The target is a STAS domain-containing protein from Nitrosomonadales.

Target sequence: MMKDMILRDGNRLIVSGAVTIENVVKLTELGSAMLNQEDWVIDMQQVTEVDSSAVSMLLEWQRRAHRQNGQIQFANLPEALKSLAQLYGVSELIPMG

Starting nanobody, numbered sequentially along the chain: EVQLLESGGGEVQPGGSLRLSCAASGFTFSDTIMSWYRQAPGKQREWVSTINEDSTTFYAESVKGRFTISRDNAKNTLYLQMSSLRAEDTAVYYCAAINSDDDIIVILDPRENAYWGQGTLVTVKP

Predicted complex (target, then binder):
């Protein structure tokens, strides 16, 4: 079973495993603690499962990066998560690189 | 007592290859997430690669496609096969065993929640 992980590669955070209601609060807190005035990339290529709560994580990380005068990009967003962001009308708030 | 001993470092010309090994003891290796880190002179220690217990692998962008992490659970040994080596790969390479009991395994700071070996030096001649 793939573990839910968050790994740091310089200013690139790699998220793996599930991003669902079961873990999203903790994942959000862990990633938020790393964001600063620098530019960050969140790489989601290794994410295997999402639900609608994952949208809130992306928005909170975006909000937190802006508060720190940094920029954030979301790379390799799963198609399901792109669809959820579109459904909720927030795709323009989620910078995708 | 957790012990990690790296070996296989040395000098190599650009474009060359090396295989690093890390012999582990004092813990259940097959259940442990293992990582390689490196530290160049005057630089902070940086993450290189991770392999979890189910052998899923992760790589820093700077080494992806050139380095391969693997494990042999029967021998309690972690490996890093390095190829197409470049001068910027010159560093002391460290084996790390990730010590986390949390639902989410976090590899954010190389000095937190990990046990470390003493390192093995890799020098790629300019």
């Amino acid at each position: 079973m793939m573990k839910d992980m968050i790994l740091r590669d310089g200013n690139r955070l790699i998220v793996s495993g599930a991003v669902t209601i079961e873990n999203v609060v903790k994942l959000t807190e862990l990633g938020s603690a790393m964001l600063n005035q620098e530019d960050w990339v969140i790489d989601m290529q290794q994410v295997t499962e999402v639900d609608s709560s994952a949208v809130s994580m992306l928005l909170e990380w975006q909000r937190r990066a802006h508060r720190q005068n940094g920029q954030i990009q979301f790379a390799n967003l799963p198609e399901a998560l792109k669809s959820l962001a579109q459904l909720y009308g927030v795709s323009e708030l989620i910078p995708m690189g | 007592e957790v012990q990690l001993l790296e070996s296989g470092g040395g000098e190599v010309q650009p474009g060359g290859s090396l295989r690093l090994s890390c012999a582990a003891s004092g813990f259940t290796f097959s259940d442990t997430i293992m990582s390689w880190y490196r530290q160049a002179p005057g630089k902070q220690r940086e993450w290189v690669s991770t392999i979890n217990e189910d052998s899923t692998t992760f790589y820093a962008e700077s080494v992806k496609g050139r380095f391969t992490i693997s494990r042999d659970n029967a021998k309690n040994t972690l490996y890093l096969q390095m190829s197409s080596l470049r001068a910027e790969d010159t560093a002391v390479y460290y084996c790390a065993a990730i010590n986390s009991d949390d639902d989410i395994i976090v590899i954010l700071d190389p000095r937190e929640n990990a046990y470390w070996g003493q390192g093995t030096l890799v020098t790629v001649k300019p």

All structures and effects on binding described here are computed predictions, not laboratory measurements.

Trial 1 makes two substitutions in the binder, I33V in CDR1 and I105L in CDR3. I33 rests on target M5, while I105 touches target K3 and M5 and forms backbone hydrogen bonds with D4 and I6. The pair is predicted to be neutral, so the starting design remains the reference, the best design so far. V33 only grazes M5, and L105 loses K3 but keeps M5 and the backbone bonds. Preserving that pairing may be why the changes are tolerated.

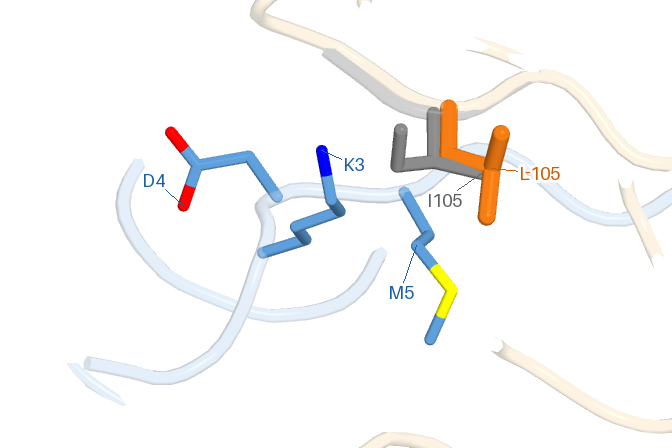
I105L beside target K3, D4 and M5, with the old side chain gray, the new one orange and target residues blue. These views use one predicted model apiece and draw its polar contacts as dashes; the text goes by what most predictions agree on, which may be fewer bonds.

Trial 2 introduces F58E in CDR2, where the phenylalanine lies against target M5, L7, S16 and Q46. The variant scores far below the reference. No reliable complex is predicted, plausibly because a charged carboxylate is a poor replacement for a ring covering methionine and leucine.

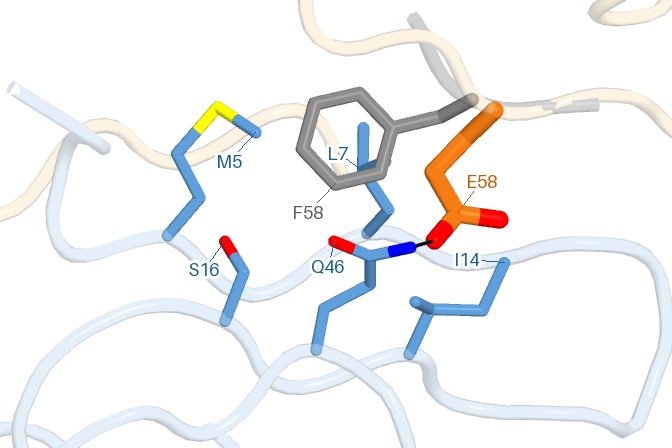
F58E with target M5, L7, I14, S16 and Q46.

Trial 3 tests L108T in CDR3, replacing a leucine that contacts target I6, R8 and M34. It is far superior by the score and becomes the reference. T108 retains only M34, while binder I104 gains target M5 and L30 and leaves N23. A smaller, more polar side chain may let the loop settle better against the target.

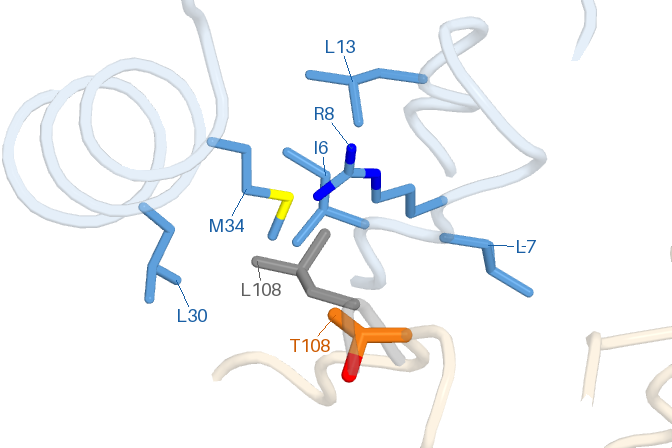
L108T among target I6, R8, L30 and M34.

Trial 4, with T108 carried forward, combines I33V and Y59S. Binder I33 touches target M5, and Y59 in CDR2 makes a backbone hydrogen bond to target R12. The combination is predicted to be strongly deleterious. Both contacts survive, but binder T57 loses its backbone hydrogen bond to target Q46. The tolerance of I33V in trial 1 casts suspicion on Y59S, although neither substitution is isolated.

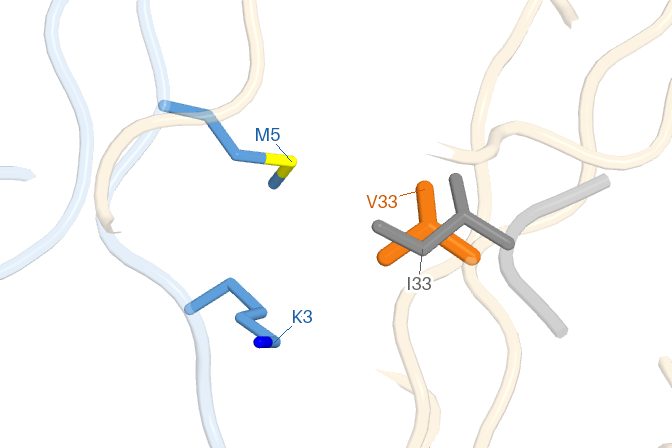
I33V near target K3 and M5.

Trial 5 pairs E53D in CDR2 with V106I in CDR3. E53 lies against target K3, and V106 against target I6 and L30. The result is far inferior by the score. D53 merely brushes target M1 and M2, I106 keeps only L30, and binder I104 and I105 both lose target M5. The shorter acid may fail to reach K3, or the larger isoleucine may displace CDR3.

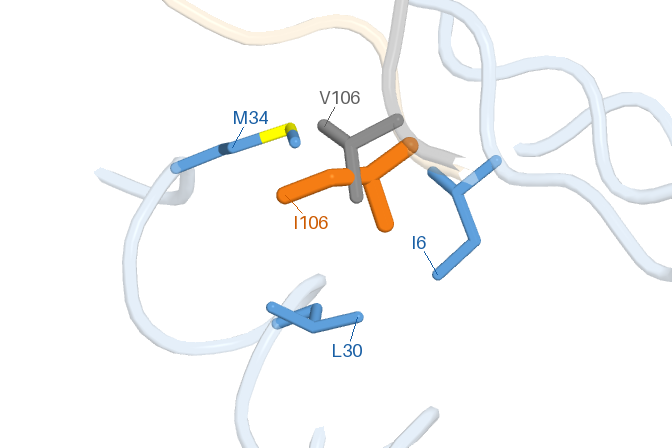
V106I with target I6, L30 and M34.

Trial 6 makes D54E and I105V. Binder D54, in CDR2, grazes target M1 and M2, while I105 contacts target K3 and M5 and pairs with the backbone of D4 and I6. This variant scores far below the reference. Its placement on the target is uncertain, so contacts cannot show which substitution is responsible.

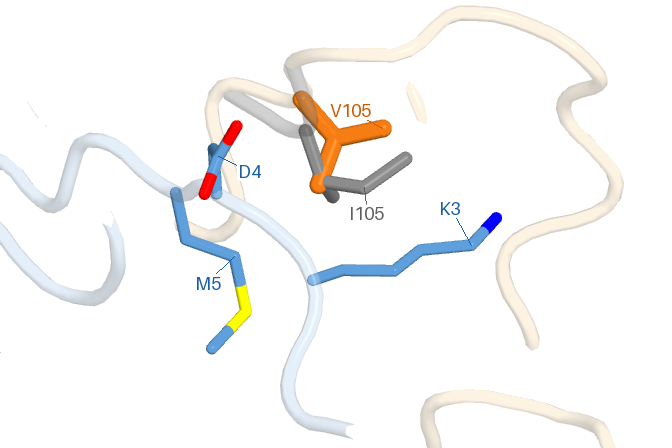
I105V beside target K3, D4 and M5.

Trial 7 applies D54G alone, removing the side chain that skims target M1 and M2. The substitution is predicted to be strongly deleterious. No dependable binding arrangement emerges. Since D54 hardly engages the target, an effect on the shape or flexibility of CDR2 in this sequence seems likelier than a lost contact.

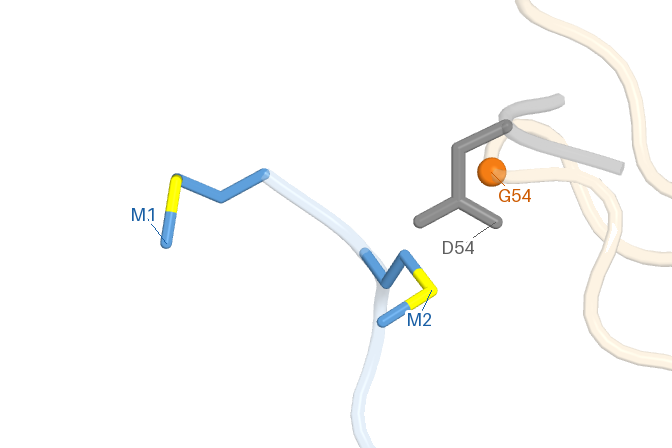
D54G near target M1 and M2.

Trial 8 alters CDR2 with E53R and F58Q. The glutamate touches target K3, and the phenylalanine covers target M5, L7, S16 and Q46. By the score, the variant is far inferior. The complex cannot be modelled with confidence. Arginine could repel K3 and glutamine could leave the hydrophobic patch poorly covered, but these effects are not separated.

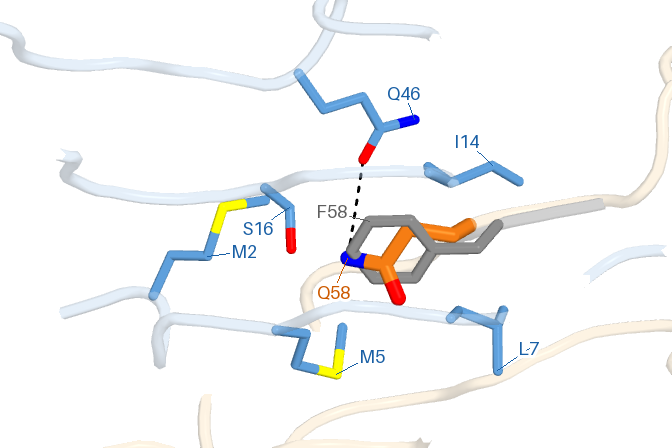
F58Q with target M5, L7, I14, S16 and Q46.

Trial 9 brings F58I together with V106A, shrinking both the ring over target M5, L7, S16 and Q46 and the valine on target I6 and L30. It scores below the reference. I58 reaches only target L7 and I14, A106 makes glancing contact with target I6 and M34, and binder I105 and I107 lose target M5. Both replacements are hydrophobic, which may preserve the docking, but they probably fill the space less well.

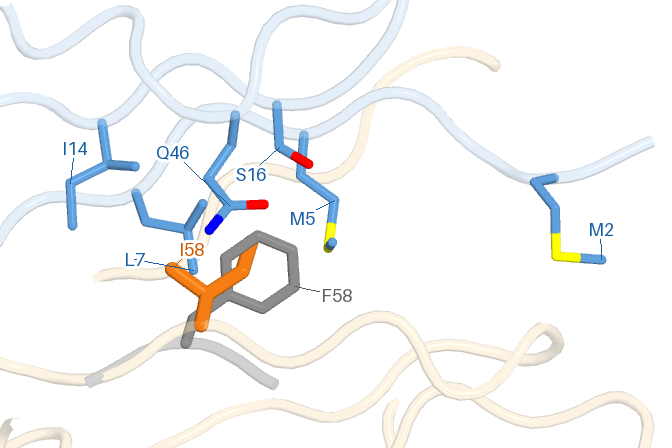
F58I with target M5, L7, I14, S16 and Q46.

Trial 10 changes CDR3 through I105V and T108S. I105 sits on target K3 and M5 with its backbone bonded to D4 and I6, and T108 touches target M34. Together they are predicted to be strongly deleterious. As in trial 6, the binder finds no well-defined position. I105V is common to both trials and is therefore suspect, though it is not tested alone.

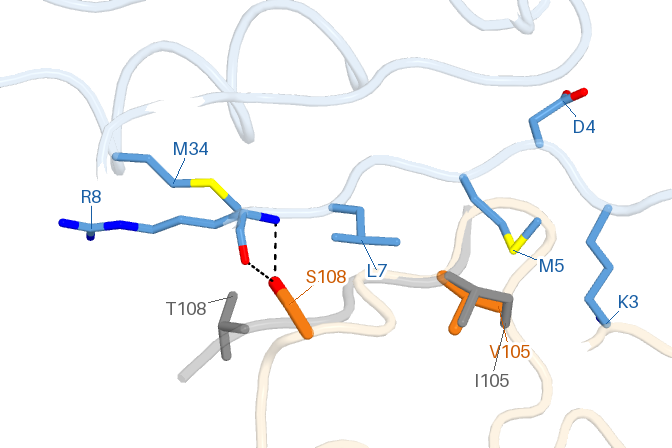
I105V and T108S with target K3, D4, M5, L7, R8 and M34.

Trial 11 uses D54F, replacing the aspartate at the fringe of target M1 and M2. The design scores far below the reference. F54 now packs against both methionines and binder T56 gains M2, but binder I33 and I104 lose target M5, and T57 loses its bond to target Q46. Added contact at the edge appears to come at the expense of the centre.

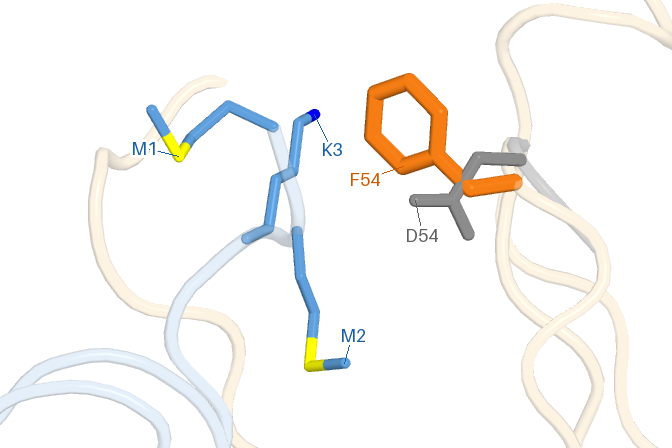
D54F beside target M1, M2 and K3.

Trial 12 is I107L in CDR3. The isoleucine lies on target M5 and L7 and forms backbone hydrogen bonds with I6 and R8. The variant is far inferior by the score. L107 keeps all of this, yet binder T57, I104 and V106 lose target Q46, M5 and I6, respectively. Side-chain shape probably matters here: β-branched isoleucine favors an extended backbone and may hold its neighbours in place.

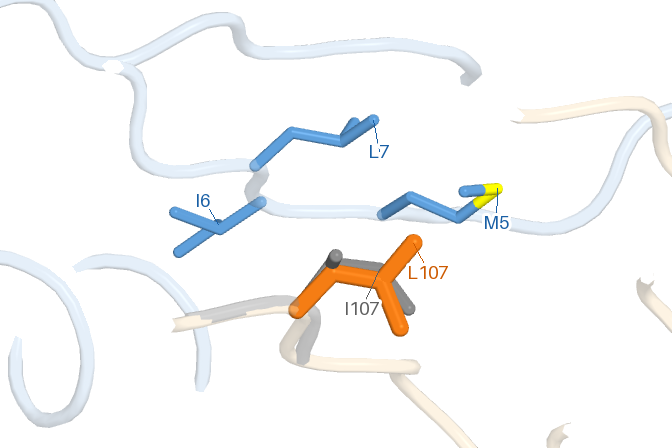
I107L against target M5, I6 and L7.

Trial 13 combines T50M in CDR2 with I107F. Both original residues touch target L7, and I107 also covers M5. The prediction is strongly deleterious. M50 reaches both M5 and L7, whereas F107 keeps only L7 and loses the backbone bonds to target I6 and R8. Two larger side chains on the same patch may crowd it and pry the paired strands apart.

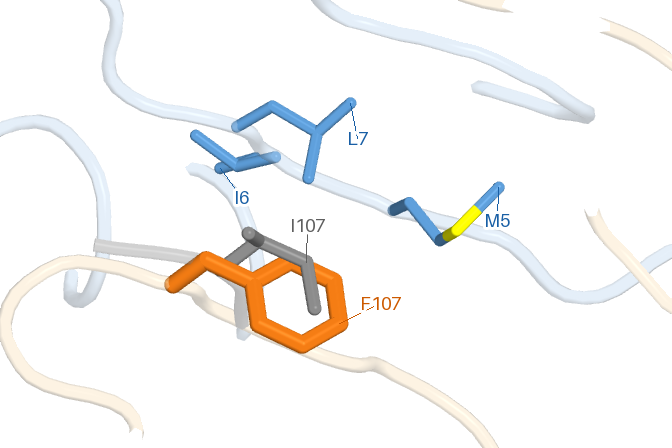
I107F against target M5, I6 and L7.

Trial 14 places S100Y in CDR3, where serine makes only faint contact with target K3. It scores below the reference. Y100 packs against K3, but binder I105 loses that lysine, and I104 and V106 lose target M5 and I6, respectively. The ring seems to compete with existing CDR3 packing.

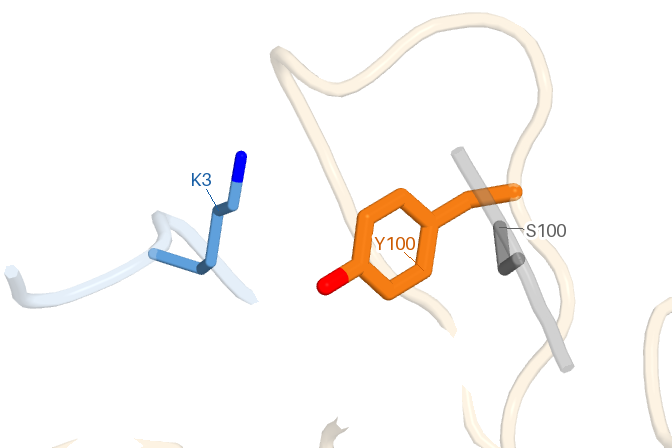
S100Y beside target K3.

Trial 15 joins D54G with R111I in CDR3. D54 grazes target M1 and M2, and R111 has no persistent target contact. The pair is predicted to be beneficial and becomes the reference. G54 skims M2, and I111 likewise makes no steady contact. Binder E53 gains target M2, F58 gains target I14, and S100 forms a backbone hydrogen bond to target K3, while T57 loses target Q46 and I105 loses target M5. Because D54G alone scores far below the same reference, R111I makes the difference when glycine is present. The contacts do not explain how, though an indirect effect on loop conformation is possible.

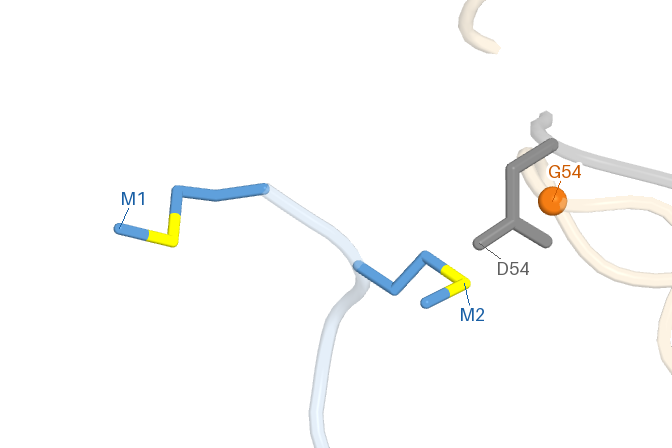
D54G with target M1 and M2.

Trial 16 adds F58Y and I107Y to the design carrying G54, T108 and I111. F58 covers target M5, L7, I14, S16 and Q46, and I107 rests on M5 and L7. This variant is far inferior by the score. Y58 hydrogen-bonds to S16 but loses I14, Y107 keeps the isoleucine's contacts, and binder D102 gains a salt bridge with target K26. However, binder Y59, I104 and V106 lose target R12, M5 and I6, respectively. The new polar bonds may not repay the cost of fitting extra bulk and hydroxyl groups onto a hydrophobic surface.

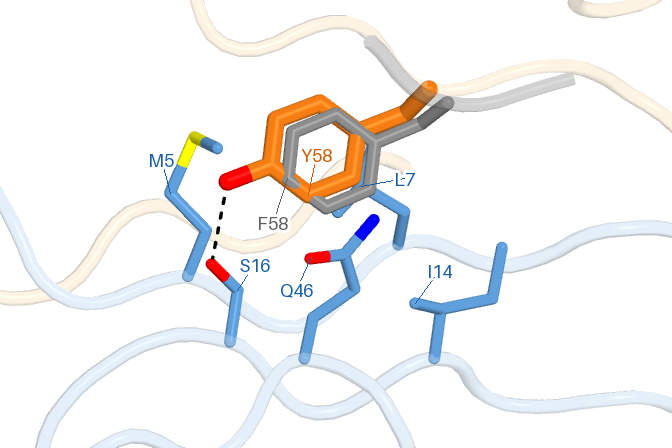
F58Y with target M5, L7, I14, S16 and Q46.

The best design overall comes from trial 15. It carries D54G, L108T and R111I and scores far above the start.

Final sequence: EVQLLESGGGEVQPGGSLRLSCAASGFTFSDTIMSWYRQAPGKQREWVSTINEGSTTFYAESVKGRFTISRDNAKNTLYLQMSSLRAEDTAVYYCAAINSDDDIIVITDPIENAYWGQGTLVTVKP

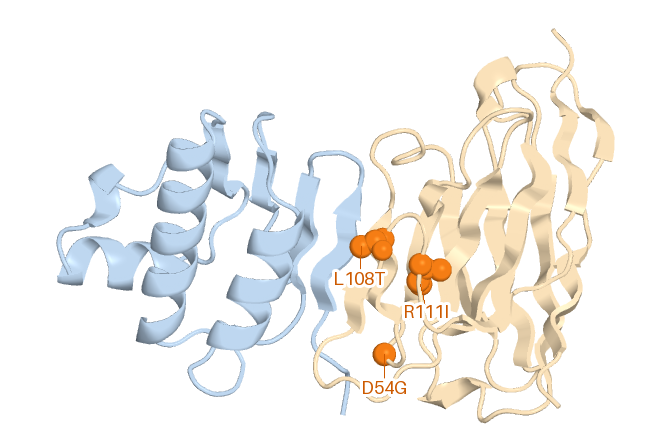
The whole final complex, with the target pale blue, the binder pale orange and side chains that differ from the start as orange spheres.

The predictions favor a binder whose CDR3 pairs with the target's N-terminal strand, with I105 and I107 bonding to the backbone of target D4, I6 and R8. Isoleucine is preferred at 107, while 105 appears to accept leucine too. Alongside them, aliphatic I104 and V106 reach the target helix around L30, and position 108, against target M34, does better with threonine than leucine.

The target's hydrophobic patch of M5, L7 and I14 is best covered by phenylalanine at binder position 58, supported by I33, W47 and T50. At the rim, acidic binder E61 forms a salt bridge with target R12. Glycine at binder position 54 is favored only together with I111.

The predictions disfavor variants with charged or polar residues at 58, aromatic residues at 107, valine at 105, or large rings at 54 and 100. Added contacts at the periphery tend to score poorly when several binder residues give up their packing around target M5 and I6 in exchange.